# Reading an antibody's interface with ApaG

The target is the Co2+/Mg2+ efflux protein ApaG from a Marinimicrobia bacterium: MKNNVIITVKSKYLADKSLPQKSYFLFSYKVNILNKRADSVRLISRYWNIIDGDGNNEDIYGPGVVGQQPWIKKNERFEYTSYCPLKTPIGKMGGAFQMTKDEIEFFDVPILHFELAANQELN

The starting antibody Fv has these heavy (HC) and light (LC) variable domains: VH: EVQLQQSGPELVKPGASVKISCKASGYTSKIGFLNWVKQSHGKSLEWIGDISPGSGKASYNQKFKARATLTVDKSSSTAYMELRSLTSEDSAVYYCVKFGEYRKSGNYKDVWGTGTTVTVSS VL: DIVMTQSPASLAVSLGQRATISCRASKSVTWVGKNLLHWYQQKPGQPPKLLIYLASNLNSGVPVRFSGSGSGTDFTLNIHPVEEEDVATYYCQHRLYLTYTFGSGTKLEIK

Here is the predicted structure of the unmutated complex.
Amino acid sequence: MKNNVIITVKSKYLADKSLPQKSYFLFSYKVNILNKRADSVRLISRYWNIIDGDGNNEDIYGPGVVGQQPWIKKNERFEYTSYCPLKTPIGKMGGAFQMTKDEIEFFDVPILHFELAANQELN
Amino acid sequence: EVQLQQSGPELVKPGASVKISCKASGYTSKIGFLNWVKQSHGKSLEWIGDISPGSGKASYNQKFKARATLTVDKSSSTAYMELRSLTSEDSAVYYCVKFGEYRKSGNYKDVWGTGTTVTVSS
Amino acid sequence: DIVMTQSPASLAVSLGQRATISCRASKSVTWVGKNLLHWYQQKPGQPPKLLIYLASNLNSGVPVRFSGSGSGTDFTLNIHPVEEEDVATYYCQHRLYLTYTFGSGTKLEIK
């Protein structure tokens, strides 16, 4: 595969900041972007698709991530944490980053859907 | 609710500089990028650039890059735009704007500043 | 850069009739299947007000007589029925890449 920008995401349920009886389930997600290209790339825009446990769909579009449009050098990582509230204890997120090497031509880096899951008792 | 309050009207001479302010009430780093837009009388809107309030890093439209400087003061939640070497073509209303991150179910909407009229006269 | 062309530059429409405003982009403003094209209304002495986002979504508080359509490079704003308070200048805008470009505007008048 010739995918030279690697996105990994780790999610965590924040039980102490959630209100399950009010259908409020808060998750953090930590995004790590590793540039394995020979050139530097700049993150320009983000797209997120969020699907809750009831199948409700939400799309988010915006410039950058966490108020930044970083340049990421060869073999460099850029990491950030953000938050996702859901109305259900389970859901998923995925999307894409729009990136560029030269601010002239742009390309997408897909982010495969990952699960958001509150801890569940197996009793 | 975020509100953007801009400084008052400016009357300046050709060749001078102007620095206008945009103060956010309720502004947080979550708002994202703060933009500046020029509107000349009888003309369309032109994007000047944006700035990240968190990092202080700015991006510019090439038309304005040589003459414009965007800054933020995090302690006062105030952004500034300085425009140098003014000519009569710079007479306009200048807006600071937080463009919304569009969400189907969210409240992420555009927030436009009150506008600052700059008049350049000899 | 993506050039935004609006037509017509001005439009006179009778009350109760349909106004149709066109916006064309020199390159597609579609990203991940979404059109990053927005419509604004501006009345004299006021900042622009967002009407339509992502080509076809009505912003909160905007009357349903406003609608947007189109994809890729060709977009349309419709106002039906036209009312007295709709006298304004209308702008399209894209938000793709590092630059934000507005169309040249269309002035709507009642005839």

The site spans strands carrying R42, I44 to Y47, N57 to P63, A96 to Q98 and D108, plus loop residues G64, G67 to Q69, E103 and F106. Numbering is sequential along each chain. Antibody residues are marked HC or LC, and unmarked residues belong to ApaG. All structures and effects here are a model's predictions, plausible but not experimentally verified.

## CDR-H3 and the surrounding loops

Problem: What happens with HC K to T at position 104 and LC N to D at position 35?

Solution: The modelled interface improves, making this the current lead. In CDR-H3, HC K104 only grazes N57 and D59, whereas threonine pairs backbones with D59 and adds a side-chain hydrogen bond to that backbone. LC 35 makes no steady contact either way, so threonine is the likelier cause.

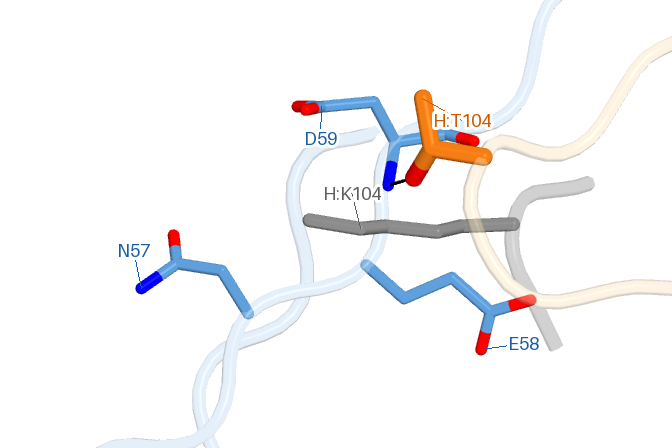
HC K to T at position 104 near N57, E58 and D59, with the old side chain gray, the new orange and the target blue. Each close-up shows one of several predicted models, with close polar atoms joined by dashes; the text follows the consensus of the predictions, so the two can differ.

Problem: How does the lead respond to HC E to N at position 101, HC R to S at position 103 and LC L to A at position 98?

Solution: Predicted binding is reduced, so the lead stands. HC 101 loses its salt bridge to R46, and HC 103 trades its E58 salt bridge for a hydrogen bond. Alanine in CDR-L3 touches P63 instead of I44, E103 and F106. Any of these losses could matter.

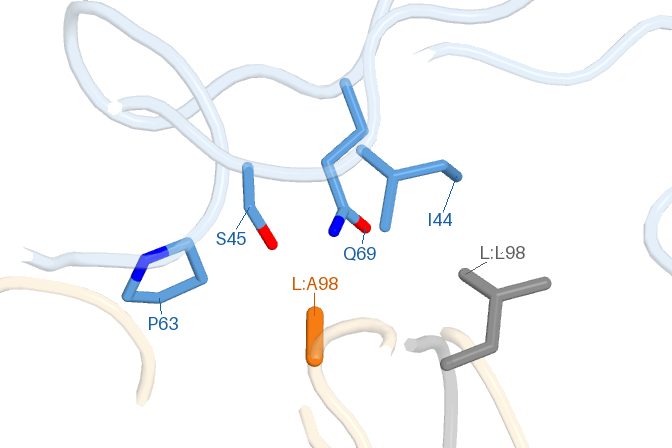
LC L to A at position 98 near I44, S45, P63 and Q69, with the old binder overlaid on the new pose.

Problem: What does HC K to R at position 30 do?

Solution: Predicted binding is essentially unchanged, and the lead keeps lysine. Neither side chain at this CDR-H1 position steadily contacts ApaG.

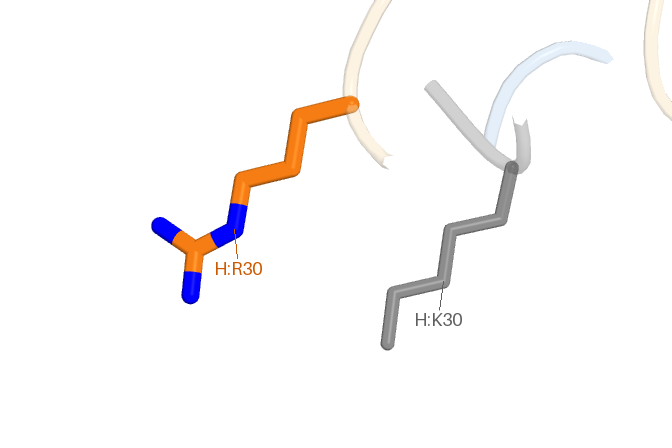
HC K to R at position 30, with the old binder overlaid on the new pose and no target residue close enough to draw.

Problem: And LC Y to N at position 97?

Solution: The modelled interaction stays about level, so tyrosine remains. Its ring rests against Q98 and F106. Asparagine still touches F106 and hydrogen-bonds to Q98, apparently an even trade.

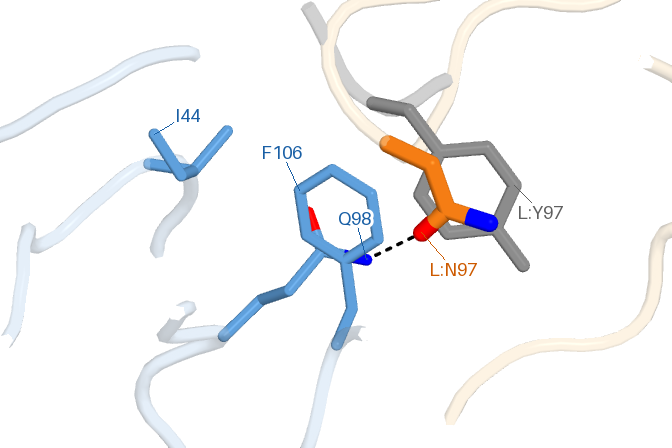
LC Y to N at position 97 beside I44, Q98 and F106.

## The E58 to Y61 strand and its neighbours

Problem: What follows from HC Y to N at position 102 with HC T to S at position 104?

Solution: The modelled interface deteriorates, and both replacements are dropped. HC 102 still pairs backbones with Y61, and serine keeps threonine's hydrogen bonds to D59, so the contacts do not explain the decline.

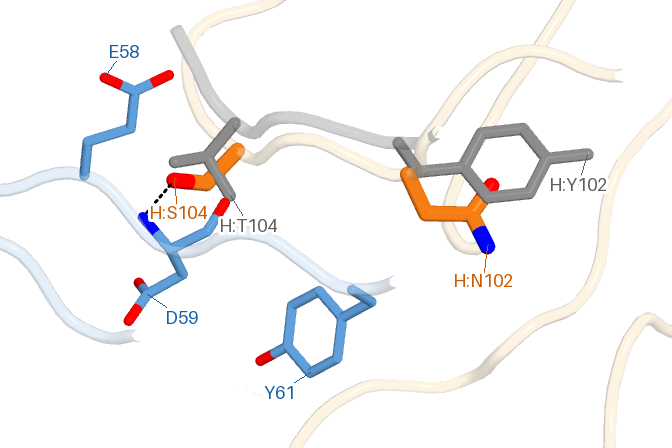
HC Y to N at position 102 and T to S at position 104, along E58, D59 and Y61.

Problem: What about HC T to K at position 104, LC W to F at position 31 and LC K to R at position 34?

Solution: This variant is predicted to bind worse and is set aside. Lysine keeps the backbone pairing with D59 but lacks threonine's extra bond. In CDR-L1, phenylalanine has no indole NH, and the hydrogen bond to D108 disappears, along with packing on Y61. LC 34 touches Y61 either way. The lost hydrogen bonds are plausible causes.

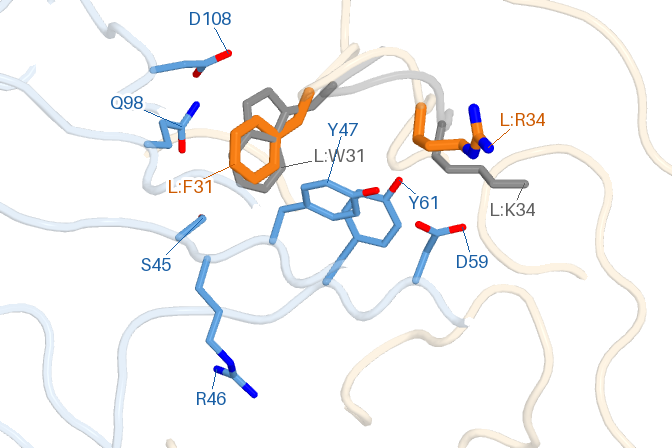
LC W to F at position 31 and K to R at position 34, among S45, R46, Y47, D59, Y61, Q98 and D108.

Problem: How do HC S to Q at position 59, LC K to R at position 34 and LC N to Q at position 59 fare together?

Solution: The modelled interaction gets stronger, and all three enter the current lead. In CDR-H2, the longer glutamine keeps serine's hydrogen bond to R42 and also reaches Q69. LC R34 retains Y61 and this time forms a salt bridge with D59. LC 59 stays out of steady contact. Either new link may account for the gain.

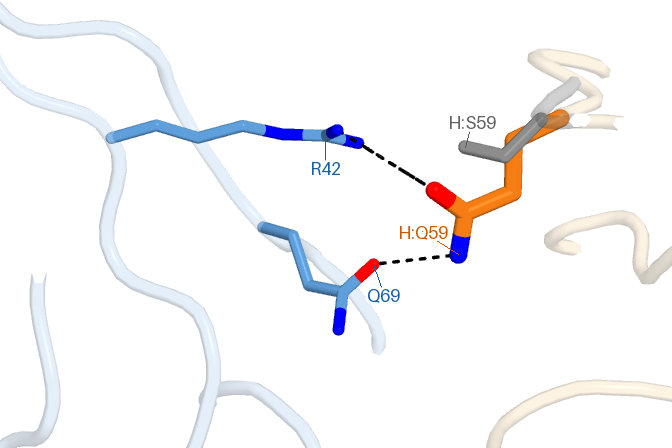
HC S to Q at position 59 beside R42 and Q69.

Problem: What is the effect of HC S to D at position 105 with LC G to E at position 33?

Solution: Predicted binding is reduced, leaving the lead as it is. Serine hydrogen-bonds to E58, whereas aspartate puts a like charge beside it, probably causing repulsion. LC 33 loses its faint contact with Y61, and LC V32 also stops packing there.

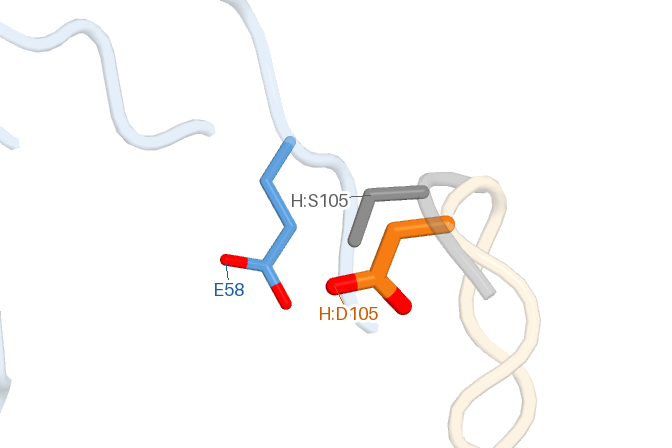
HC S to D at position 105 beside E58.

## Around P63 and I44

Problem: What comes of HC F to V at position 33 and LC Y to W at position 97?

Solution: The modelled interface deteriorates sharply, and neither is kept. The HC F33 ring covers P63 and G67 to Q69, while the smaller valine merely brushes G67. Tryptophan keeps tyrosine's partners, Q98 and F106, so suspicion falls mainly on valine.

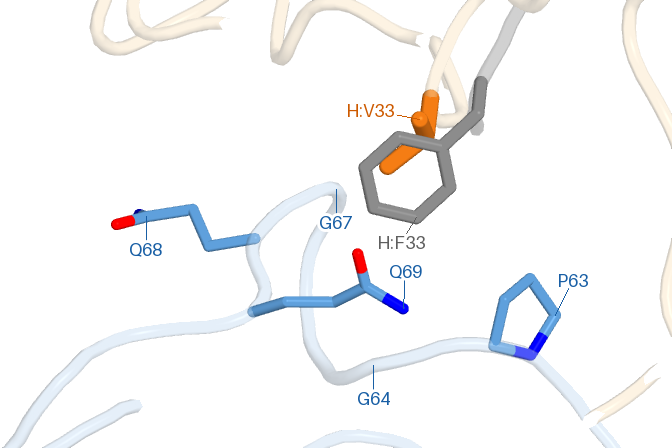
HC F to V at position 33 against P63, G64, G67, Q68 and Q69.

Problem: What does LC L to I at position 98 do?

Solution: The design is predicted to bind better and becomes the current lead. Both isomers pack against I44, E103 and F106, but LC L96 gains a backbone hydrogen bond to Q98. Isoleucine's branching near the backbone may settle CDR-L3 into a better position.

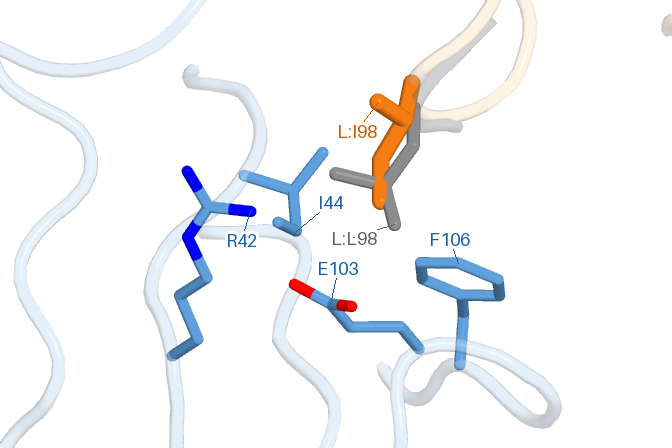
LC L to I at position 98 among R42, I44, E103 and F106.

## Across the E58, Y61 and P63 contacts

Problem: How does the lead take HC S to R at position 105 with LC L to N at position 54?

Solution: The modelled interaction gets much weaker, so both are discarded. Despite its positive charge, arginine loses serine's hold on E58 and only skims N56 and N57. In CDR-L2, asparagine swaps hydrophobic packing on Y61 for a hydrogen bond. LC R95 also releases S45 and P63, suggesting a wider disturbance.

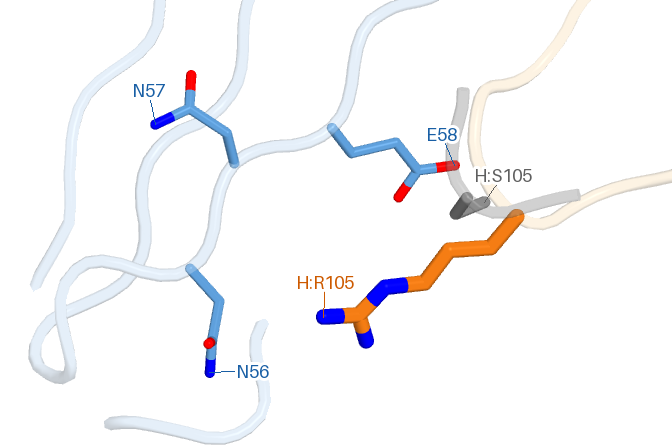
HC S to R at position 105 near N56, N57 and E58.

Problem: What happens with LC L to F at position 54 and LC Y to K at position 100?

Solution: Predicted binding is reduced, and the lead stays. Phenylalanine still lies against Y61, but lysine loses tyrosine's light touch on P63. LC L36 leaves Y61, and LC R95 loses its hydrogen bond to S45. This round cannot separate the replacements.

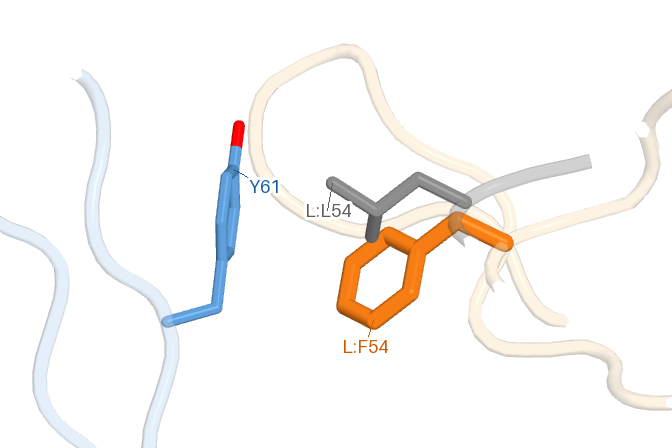
LC L to F at position 54 beside Y61.

Problem: What about HC F to W at position 33, HC S to T at position 105 and LC I to R at position 98?

Solution: This variant is predicted to bind far worse and is dropped. Tryptophan and threonine keep their predecessors' contacts. Arginine gives up isoleucine's packing and brings positive charge near R42, making it the likeliest cause. HC Q59 also loses its bonds to R42 and Q69.

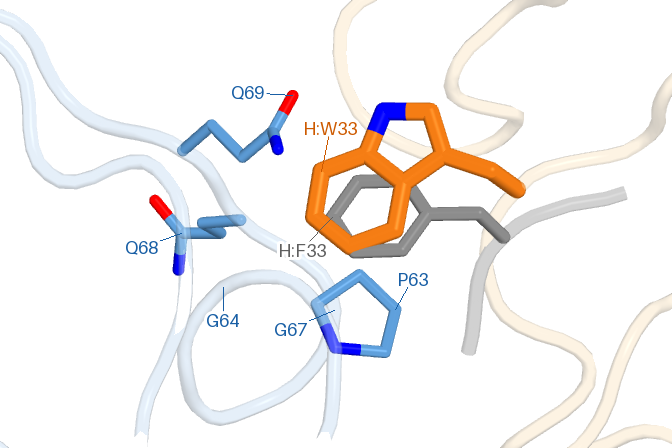
HC F to W at position 33 against P63, G64, G67, Q68 and Q69.

Problem: What follows from HC R to E at position 103?

Solution: The modelled interface deteriorates, so arginine stays. The charge reversal removes the E58 salt bridge and most contact with I60, while HC T104 loses its side-chain bond to D59. This acidic stretch appears to favor a positive partner here.

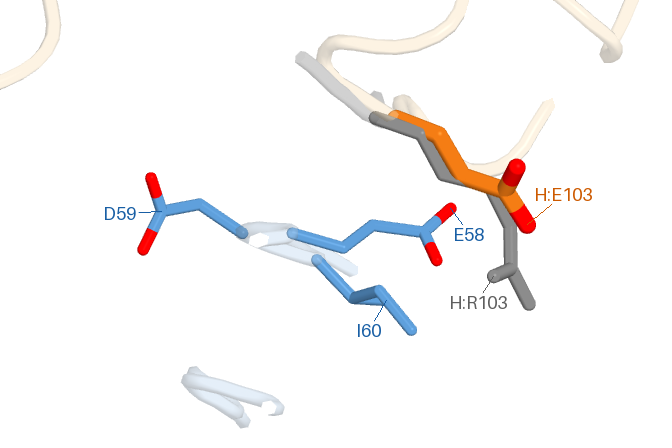
HC R to E at position 103 beside E58, D59 and I60.

Problem: What does LC Y to K at position 100 do alone?

Solution: The modelled interaction gets weaker, and the lead is retained. Only a faint P63 contact is lost directly, but LC R95 releases S45 and P63, and LC L96 loses its bond to Q98. Tyrosine probably supports the shape of CDR-L3.

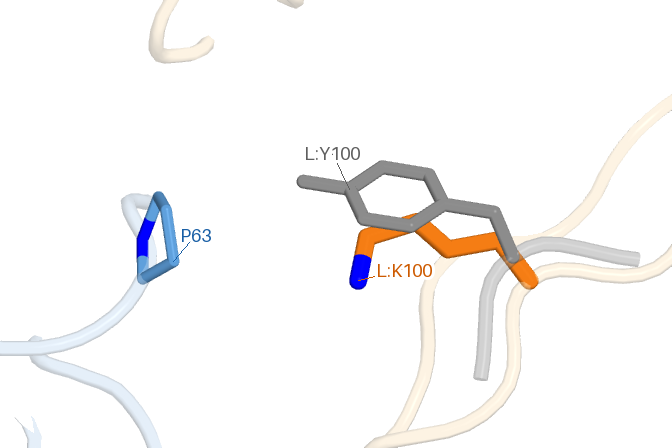
LC Y to K at position 100 near P63.

## What ApaG asks of a binder

The best design comes from round 10 and is predicted to bind far better than the start. It carries the replacements from rounds 1, 7 and 10: VH: EVQLQQSGPELVKPGASVKISCKASGYTSKIGFLNWVKQSHGKSLEWIGDISPGSGKAQYNQKFKARATLTVDKSSSTAYMELRSLTSEDSAVYYCVKFGEYRTSGNYKDVWGTGTTVTVSS VL: DIVMTQSPASLAVSLGQRATISCRASKSVTWVGRDLLHWYQQKPGQPPKLLIYLASNLQSGVPVRFSGSGSGTDFTLNIHPVEEEDVATYYCQHRLYITYTFGSGTKLEIK

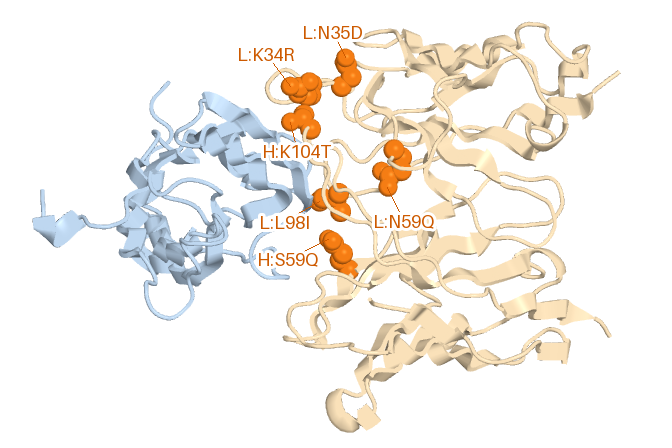
The final complex, with ApaG pale blue, the antibody pale orange and changed side chains as orange spheres.

The predictions favor CDR-H3 pairing backbones with D59 and Y61, with threonine at HC 104 and a small hydroxyl side chain at HC 105 facing E58. Complementary charges flank this pairing: HC R103 meets E58, HC E101 meets R46 and LC R34 meets D59. HC Q59 links R42 and Q69.

The modelled packing rests on HC F33 over P63 and its adjoining loop, LC W31 across S45 to Y47 with a hydrogen bond to D108, and LC I98 against I44 and F106. Aliphatic LC V32, LC L36 and LC L54 surround Y61. LC 97 tolerates asparagine, and HC 30 accepts either basic residue tried.

The predictions disfavor acids near E58, positive charge near R42, and smaller side chains at HC 33 or LC 98, although several of these were tried only in combination. They also favor keeping LC Y100, which appears to matter despite having little contact with the target.